# Side-chain changes in a minibinder against an alpha/beta hydrolase

The target was an alpha/beta hydrolase from Actinomycetes, or possibly one domain of that protein. Its binding site consisted mostly of loops, together with a short helical stretch.

Target sequence: MTRVLLVPGRNDPLPEHWQEWLARRDPARRMVRHATPGRYVADERVAALAAALDGVTEPAVLVAHSAGCLTVALWAASCGPGPVRGALLVTPPDVDEPWTDGTSVLPALPDAPLPFPSILAASRTDPVMTYDRAEHWARRWEAELVDLGDAGHLTTTDGYGPWPLAETLIAHLSTD

Starting 64-residue minibinder: PREPPTSEEARAIKPEFVPRARAARRSAPALAAVVDEYYPGAELDGGRVTQRTRDGEELVLELF

Here is the predicted structure of the unmutated complex.
Amino acid sequence: MTRVLLVPGRNDPLPEHWQEWLARRDPARRMVRHATPGRYVADERVAALAAALDGVTEPAVLVAHSAGCLTVALWAASCGPGPVRGALLVTPPDVDEPWTDGTSVLPALPDAPLPFPSILAASRTDPVMTYDRAEHWARRWEAELVDLGDAGHLTTTDGYGPWPLAETLIAHLSTD
Amino acid sequence: PREPPTSEEARAIKPEFVPRARAARRSAPALAAVVDEYYPGAELDGGRVTQRTRDGEELVLELF
Repeated sequence: MTRVLLVPGRNDPLPEHWQEWLARRDPARRMVRHATPGRYVADERVAALAAALDGVTEPAVLVAHSAGCLTVALWAASCGPGPVRGALLVTPPDVDEPWTDGTSVLPALPDAPLPFPSILAASRTDPVMTYDRAEHWARRWEAELVDLGDAGHLTTTDGYGPWPLAETLIAHLSTD
Repeated sequence: PREPPTSEEARAIKPEFVPRARAARRSAPALAAVVDEYYPGAELDGGRVTQRTRDGEELVLELF
């Protein structure tokens, strides 16, 4: 049995978001929860992911959205890989762009291969990450780049509730 | 007038709204102005727009 941890962005996902849809489909899938919606504090987010993995003895796959992708990368550099055997990184934001709230401070991202096979799924119309920048990070992390086309930022507002491609990508990561 | 929308109106997102809001993302006052134009009285926090509708529902949109 493969454990799936769903790693959300700045906010907990809306009930109709594809991460919540994935969670409802399989009891082995669990949403990582944190107390500070709308604000990204890297140490808190990394600590929440580490706590969710504490005591996990089965193989795990991480499935992250937006700022959650940054959490996975930071966790992998300081704590990982632990039981993690793969990661699906959906639409990470570009850390070199200013954040509108002005209070979020990101540490430098690890500029090195992730310690597990990874997929970076990128949108051509993402307002917070150009496709060229997504290609850059896929190369640095040695992640397989998947082109989502004109998928916006994969929010519910972009039309991403049920998202069957995510099931295919998780299965791919779960096989080795 | 600046009344909030009904739930039906809020769920029928104007096609111009998300592109205009996303184009304004680097300026908090500009983003707030676009949000207020389409969703009067809505809260904006962390790229999430929360609108209490005239019907008494709470609708949430994720801009990013």

The site offered nonpolar side chains (L14, P127, V128), acidic ones (E97, D158) and hydrogen-bonding groups around R10–D12 and T155–T157. Binding was never measured, and every structure and effect described here came from computational prediction. Each variant was made from the best design so far, called the template, and compared with it.

## 1. R22→Q and R48→F

Binder R22, in the first helix, lay against target P127 and formed a salt bridge with D158. Binder R48, in the second strand, rested on target N11 and L14 and hydrogen-bonded to the backbone of D12.

Predicted affinity fell sharply, and no reliable binding arrangement emerged. Glutamine cannot form a salt bridge, and the phenylalanine side chain cannot donate a hydrogen bond, so either loss could have been responsible.

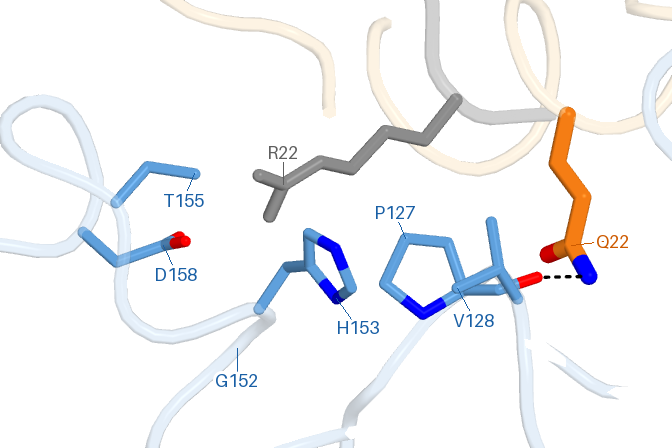
R22→Q near target P127 and D158, with the old side chain in gray, the new one in orange and target residues in blue. Each close-up shows one of several predicted models, with close polar atoms joined by dashes; a bond that most other predictions lack is treated as absent in the text.

## 2. A28→T

In the binder's second helix, A28 only grazed target T100. The mutation was predicted to be harmless but brought no gain, and the template was retained. Threonine added a hydrogen bond to the T100 backbone, perhaps worth little more than the bonds to water it replaced.

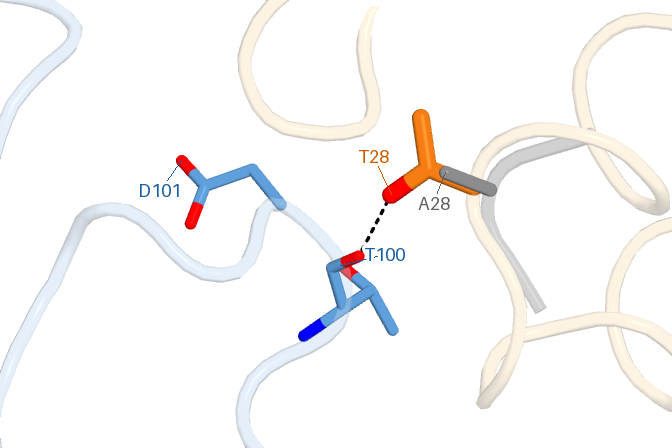
A28→T beside target T100 and D101.

## 3. E62→I

Binder E62, in the third strand, packed against target L14 and T155 and made backbone hydrogen bonds with T155 and T157.

The variant scored far below the template, and its placement on the target was uncertain. Isoleucine might have suited the neighboring leucine, but it removed a carboxylate beside several threonines, a polar setting that probably favored the acid.

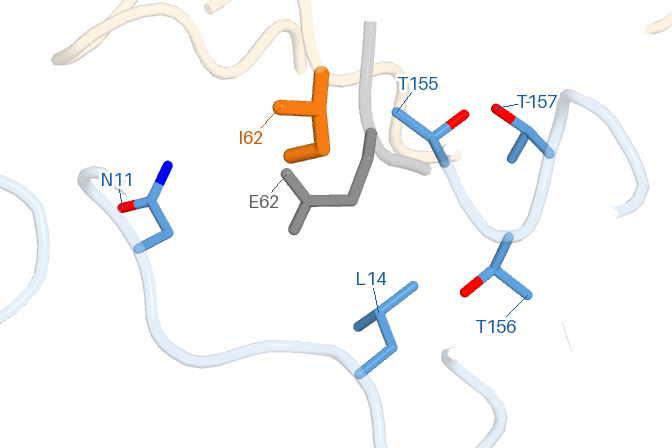
E62→I with target L14 and T155–T157.

## 4. R22→P and R26→V

These mutations replaced both the binder arginine paired with target D158 and the loop arginine paired with target E97.

Together they were predicted to be very harmful, leaving no dependable model of the complex. Neither salt bridge could survive, and proline may also have distorted the first helix. The contributions could not be separated.

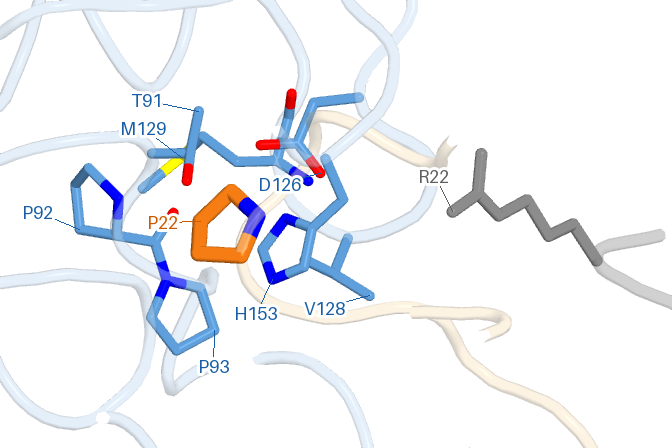
R22→P, overlaid on the template's pose, with target D126, V128 and H153 among the residues drawn.

## 5. E62→G

Glycine removed the binder side chain that had lain against target L14 and T155. Predicted affinity dropped steeply, again without a credible docked structure. Glycine can still make backbone hydrogen bonds, but its flexibility may have loosened the strand. Like isoleucine, it also lacked the carboxylate.

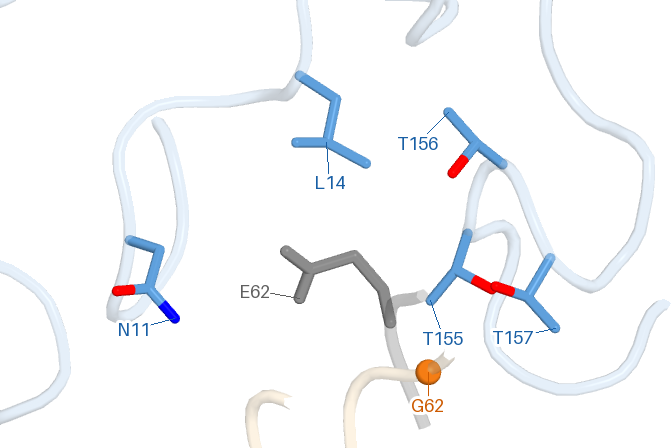
E62→G, overlaid on the template's pose, near target L14 and T155–T157.

## 6. R25→Q and R48→K

Binder R25, in a loop, leaned on target V128, while R48 contacted target N11, D12 and L14.

This pair scored far below the template and could not be positioned with confidence. Lysine kept the charge at 48 but lacked arginine's flat, hydrogen-bonding guanidinium group. Both variants that replaced R48 had fared badly, although each carried a second mutation that could have been the cause.

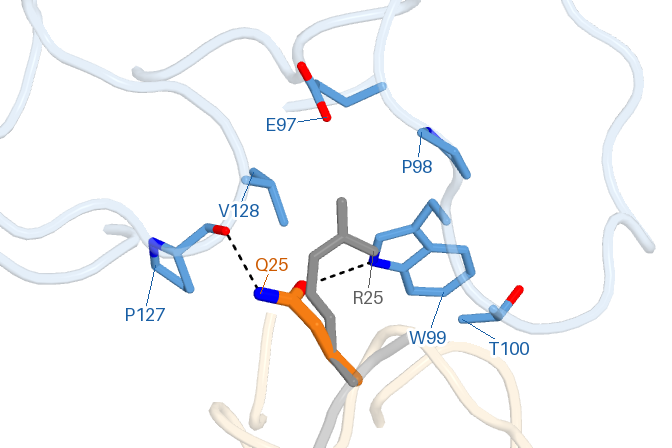
R25→Q with target E97–T100, P127 and V128.

## 7. R25→Y

Here only the binder arginine resting on target V128 was changed. Predicted affinity held about level, so the template stayed. Tyrosine kept the V128 contact, while binder R26 gained packing against target E97 and binder L61 against target T157. Position 25 apparently did not require a positive charge.

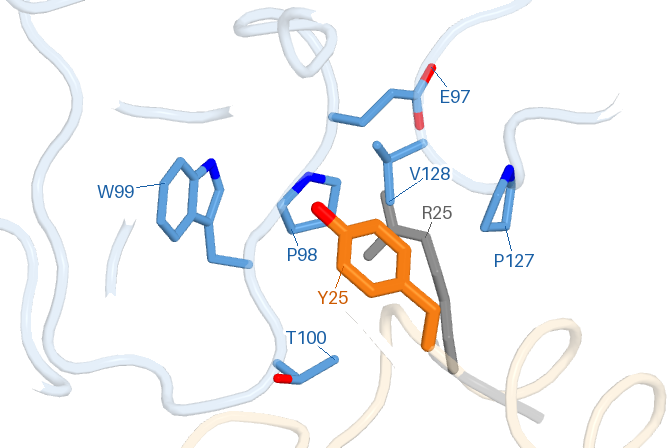
R25→Y with target E97–T100, P127 and V128.

## 8. P15→D and R25→H

Binder P15, in the first helix, had no persistent contact with the target, and R25 lay on target V128.

Predicted affinity rose, and this variant became the template. H25 preserved the V128 contact and hydrogen-bonded to the backbone of target P127, while binder D45 gained a backbone hydrogen bond to target N11. D15 made no lasting contact, but removing a proline may have steadied the helix. Either mutation, or both, could have produced the gain.

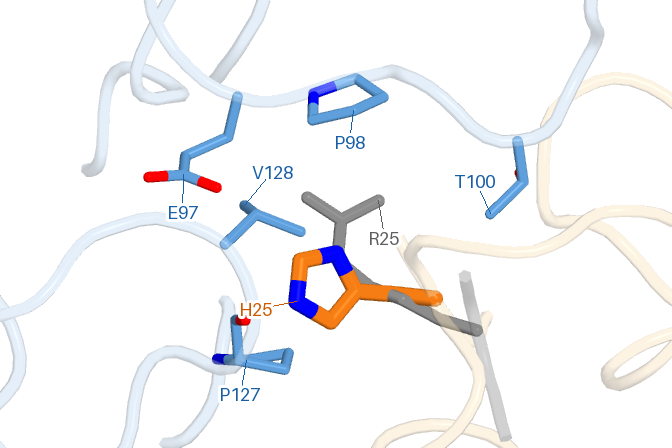
R25→H near target P127 and V128.

## 9. L63→Y

Near the binder's C terminus, L63 brushed target P127 and H153. Tyrosine was predicted to be severely harmful, and the binder had no well-defined position on the target. Such light contacts did not explain the loss; the larger ring may have disturbed the binder's own packing.

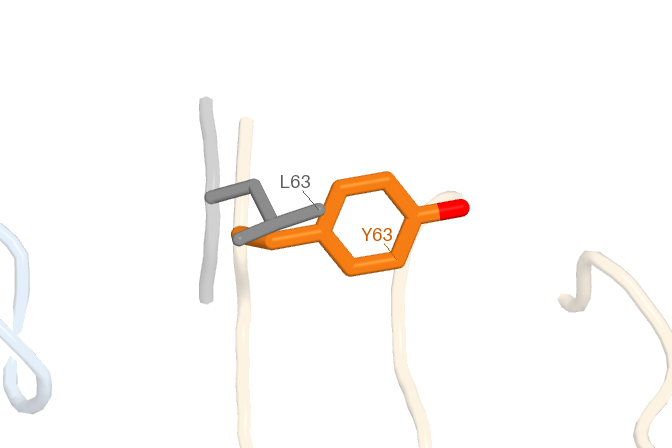
L63→Y, with no target residue close enough to be drawn.

## 10. R22→Y and D45→L

Binder R22 contacted target P127 and D158, and D45, in the first strand, made a backbone hydrogen bond to target N11.

The variant scored below the template and was set aside. Y22 still packed against P127, but a hydrogen bond to D158 replaced the salt bridge. L45 kept the N11 bond and added packing on target G38. Elsewhere, binder F64 reached target T100, and binder E62 lost contact with target L14. The missing salt bridge was a plausible cause, though it was not isolated.

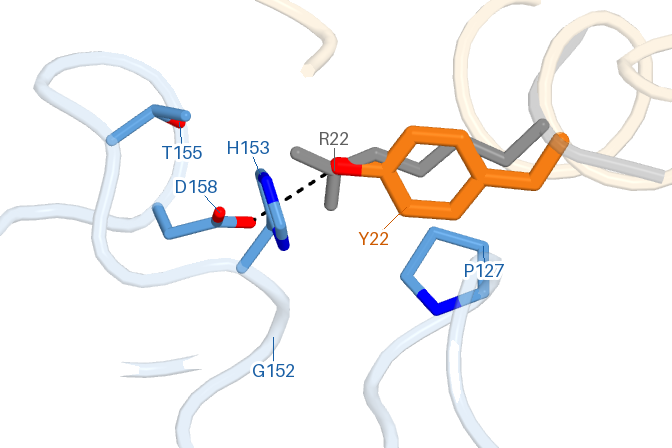
R22→Y with target P127, H153 and D158.

## 11. E8→A

Binder E8, in the first helix, had no regular partner on the target. The mutation was predicted to be helpful and was carried forward. A8 had no partner either, so contacts did not account for the improvement. Alanine favors helices and may have stabilized the binder.

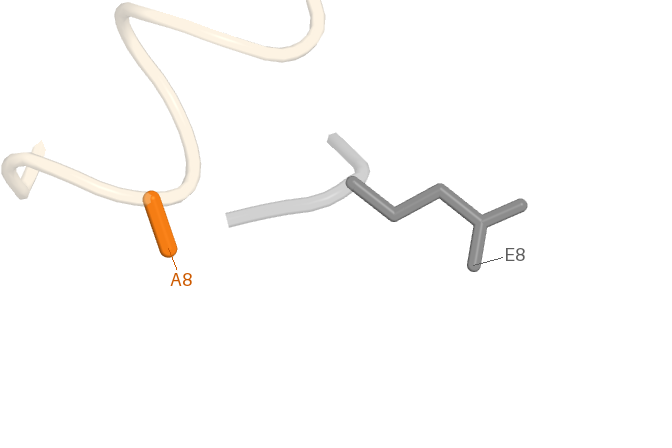
E8→A, with the old binder overlaid on the new pose and no target residue close enough to be drawn.

## 12. A32→R

A32, in the binder's second helix, made no sustained contact with the target. The variant scored about level with the template and was not adopted. Arginine likewise found no partner and probably projected into solvent.

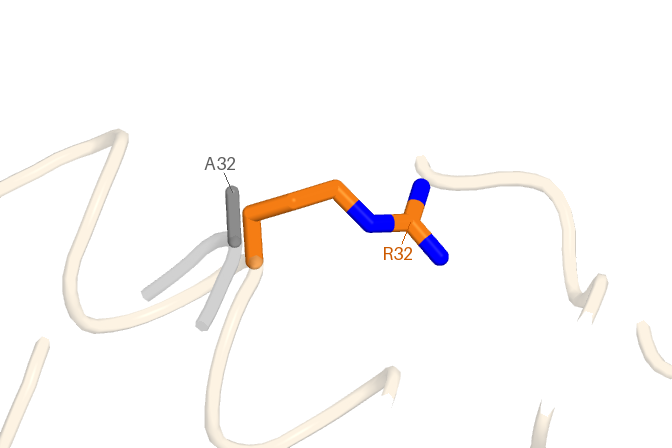
A32→R, with no target residue close enough to be drawn.

## 13. D45→V

In the current template, binder D45 only skimmed target N11, P37 and G38, and its earlier backbone hydrogen bond was no longer evident.

Valine scored above the template and was kept. V45 made the backbone bond to N11 and packed against G38. Branched at its beta carbon, valine favors strands and may have held the backbone in register while covering the glycine. Leucine had made the same contacts in variant 10, where R22→Y could have masked a benefit.

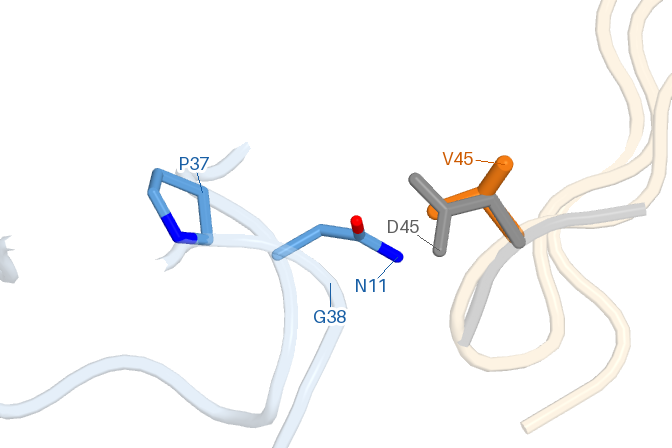
D45→V beside target N11, P37 and G38.

## 14. R22→K

This mutation kept the positive charge of the binder residue that lay on target P127 and paired with D158.

Predicted affinity fell heavily, and the variant was dropped. Yet K22 retained both interactions. Binder H25 gained packing on target P127, while binder E62 lost it on target L14. These shifts did not readily explain so large a decline. Arginine's shape and multiple hydrogen-bond donors probably mattered in addition to its charge.

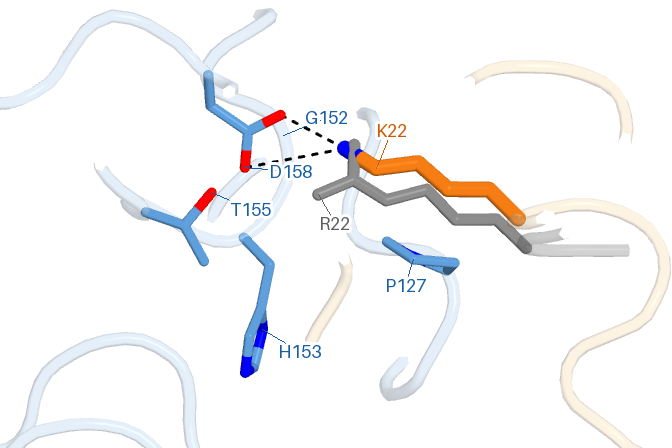
R22→K with target P127, H153 and D158.

## 15. V60→I

Binder V60, in the third strand, packed against target L14. Isoleucine was predicted to be harmless, with no advantage over the template. It made the same contact, suggesting that there was room for an extra carbon but little to gain from it.

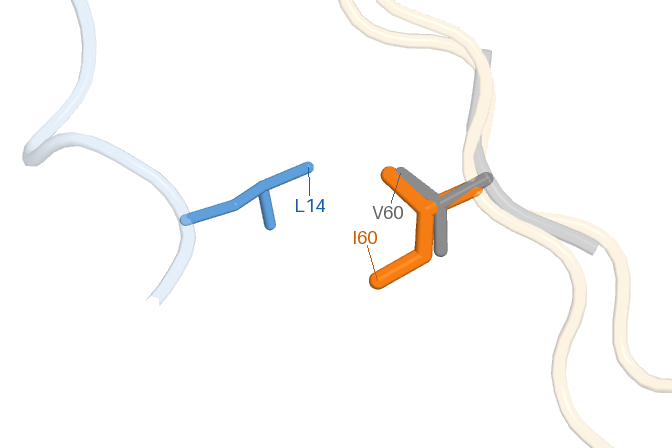
V60→I beside target L14.

## 16. R22→L

Leucine put a purely nonpolar side chain where binder R22 had met target P127 and D158.

The variant scored far below the template. L22 still covered P127, but the salt bridge disappeared. Binder G46 lost its backbone hydrogen bond to target R10, binder E62 left target L14, and binder F64 shifted from target P127 to H153. Along with the lysine result, this suggested that arginine helped to seat the whole interface.

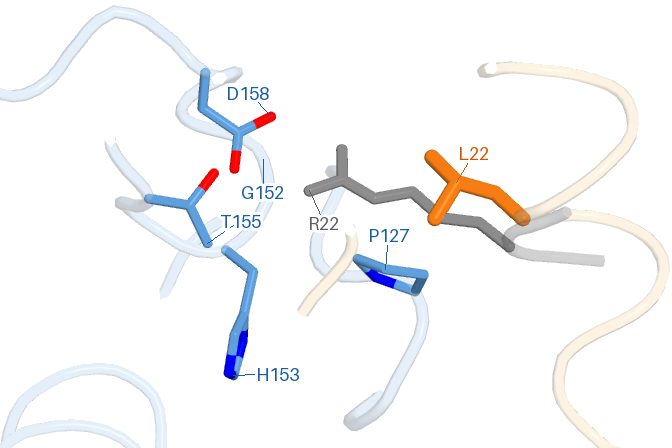
R22→L with target P127, H153 and D158.

## 17. E62→D

Aspartate shortened by one carbon the binder side chain that touched target L14 and T155. Predicted affinity was essentially unchanged, and the template was retained.

D62 kept the T155 packing and the backbone hydrogen bonds to T155 and T157, but no longer reached L14. That contact therefore seemed dispensable. Since isoleucine and glycine had both been very harmful in the predictions, the carboxylate was probably the important feature.

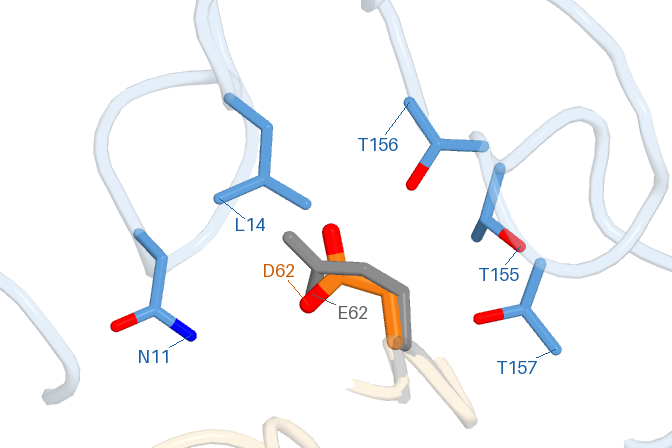
E62→D with target L14 and T155–T157.

## The resulting design

The best design was variant 13, which carried E8→A, P15→D, R25→H and D45→V. It scored far above the starting binder, and its interface was predicted with confidence.

Final sequence: PREPPTSAEARAIKDEFVPRARAAHRSAPALAAVVDEYYPGAELVGGRVTQRTRDGEELVLELF

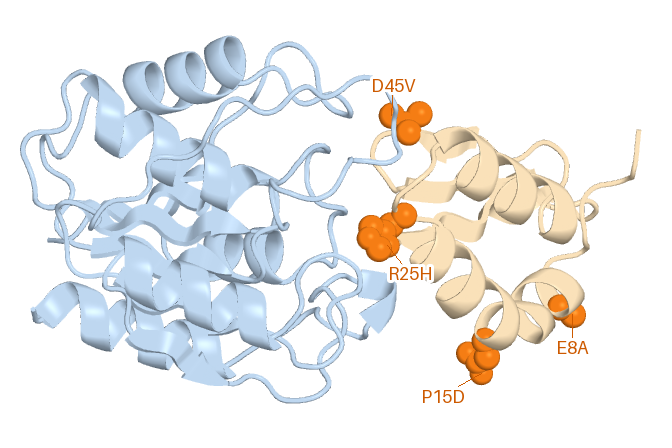
The final complex, with the target in pale blue, the binder in pale orange and side chains that differ from the start as orange spheres.

## What the predictions favored

Two binder positions were especially demanding. Position 22 favored arginine, lying on target P127 and paired with D158; even lysine was a poor substitute. Position 62 favored an acidic residue, glutamate or aspartate, with backbone hydrogen bonds to target T155 and T157.

Along the target's R10–L14 loop, the predictions favored valine at binder position 45, which also covered target G38, and accepted valine or isoleucine at 60 against L14. Binder G46 supplied backbone bonds to target R10 and N11. Binder R48 on the same loop, and R26 opposite target E97, appeared worth keeping, although neither was mutated alone.

Position 25 was more permissive, with arginine, tyrosine and histidine all able to cover target V128. In the final model, binder F64 also packed on target P127 and V128, and binder A28 on target T100. Away from the interface, alanine was favored at position 8.

The changes to avoid were replacing R22, removing the acid at 62 and introducing tyrosine at 63. An added contact did not by itself raise predicted affinity.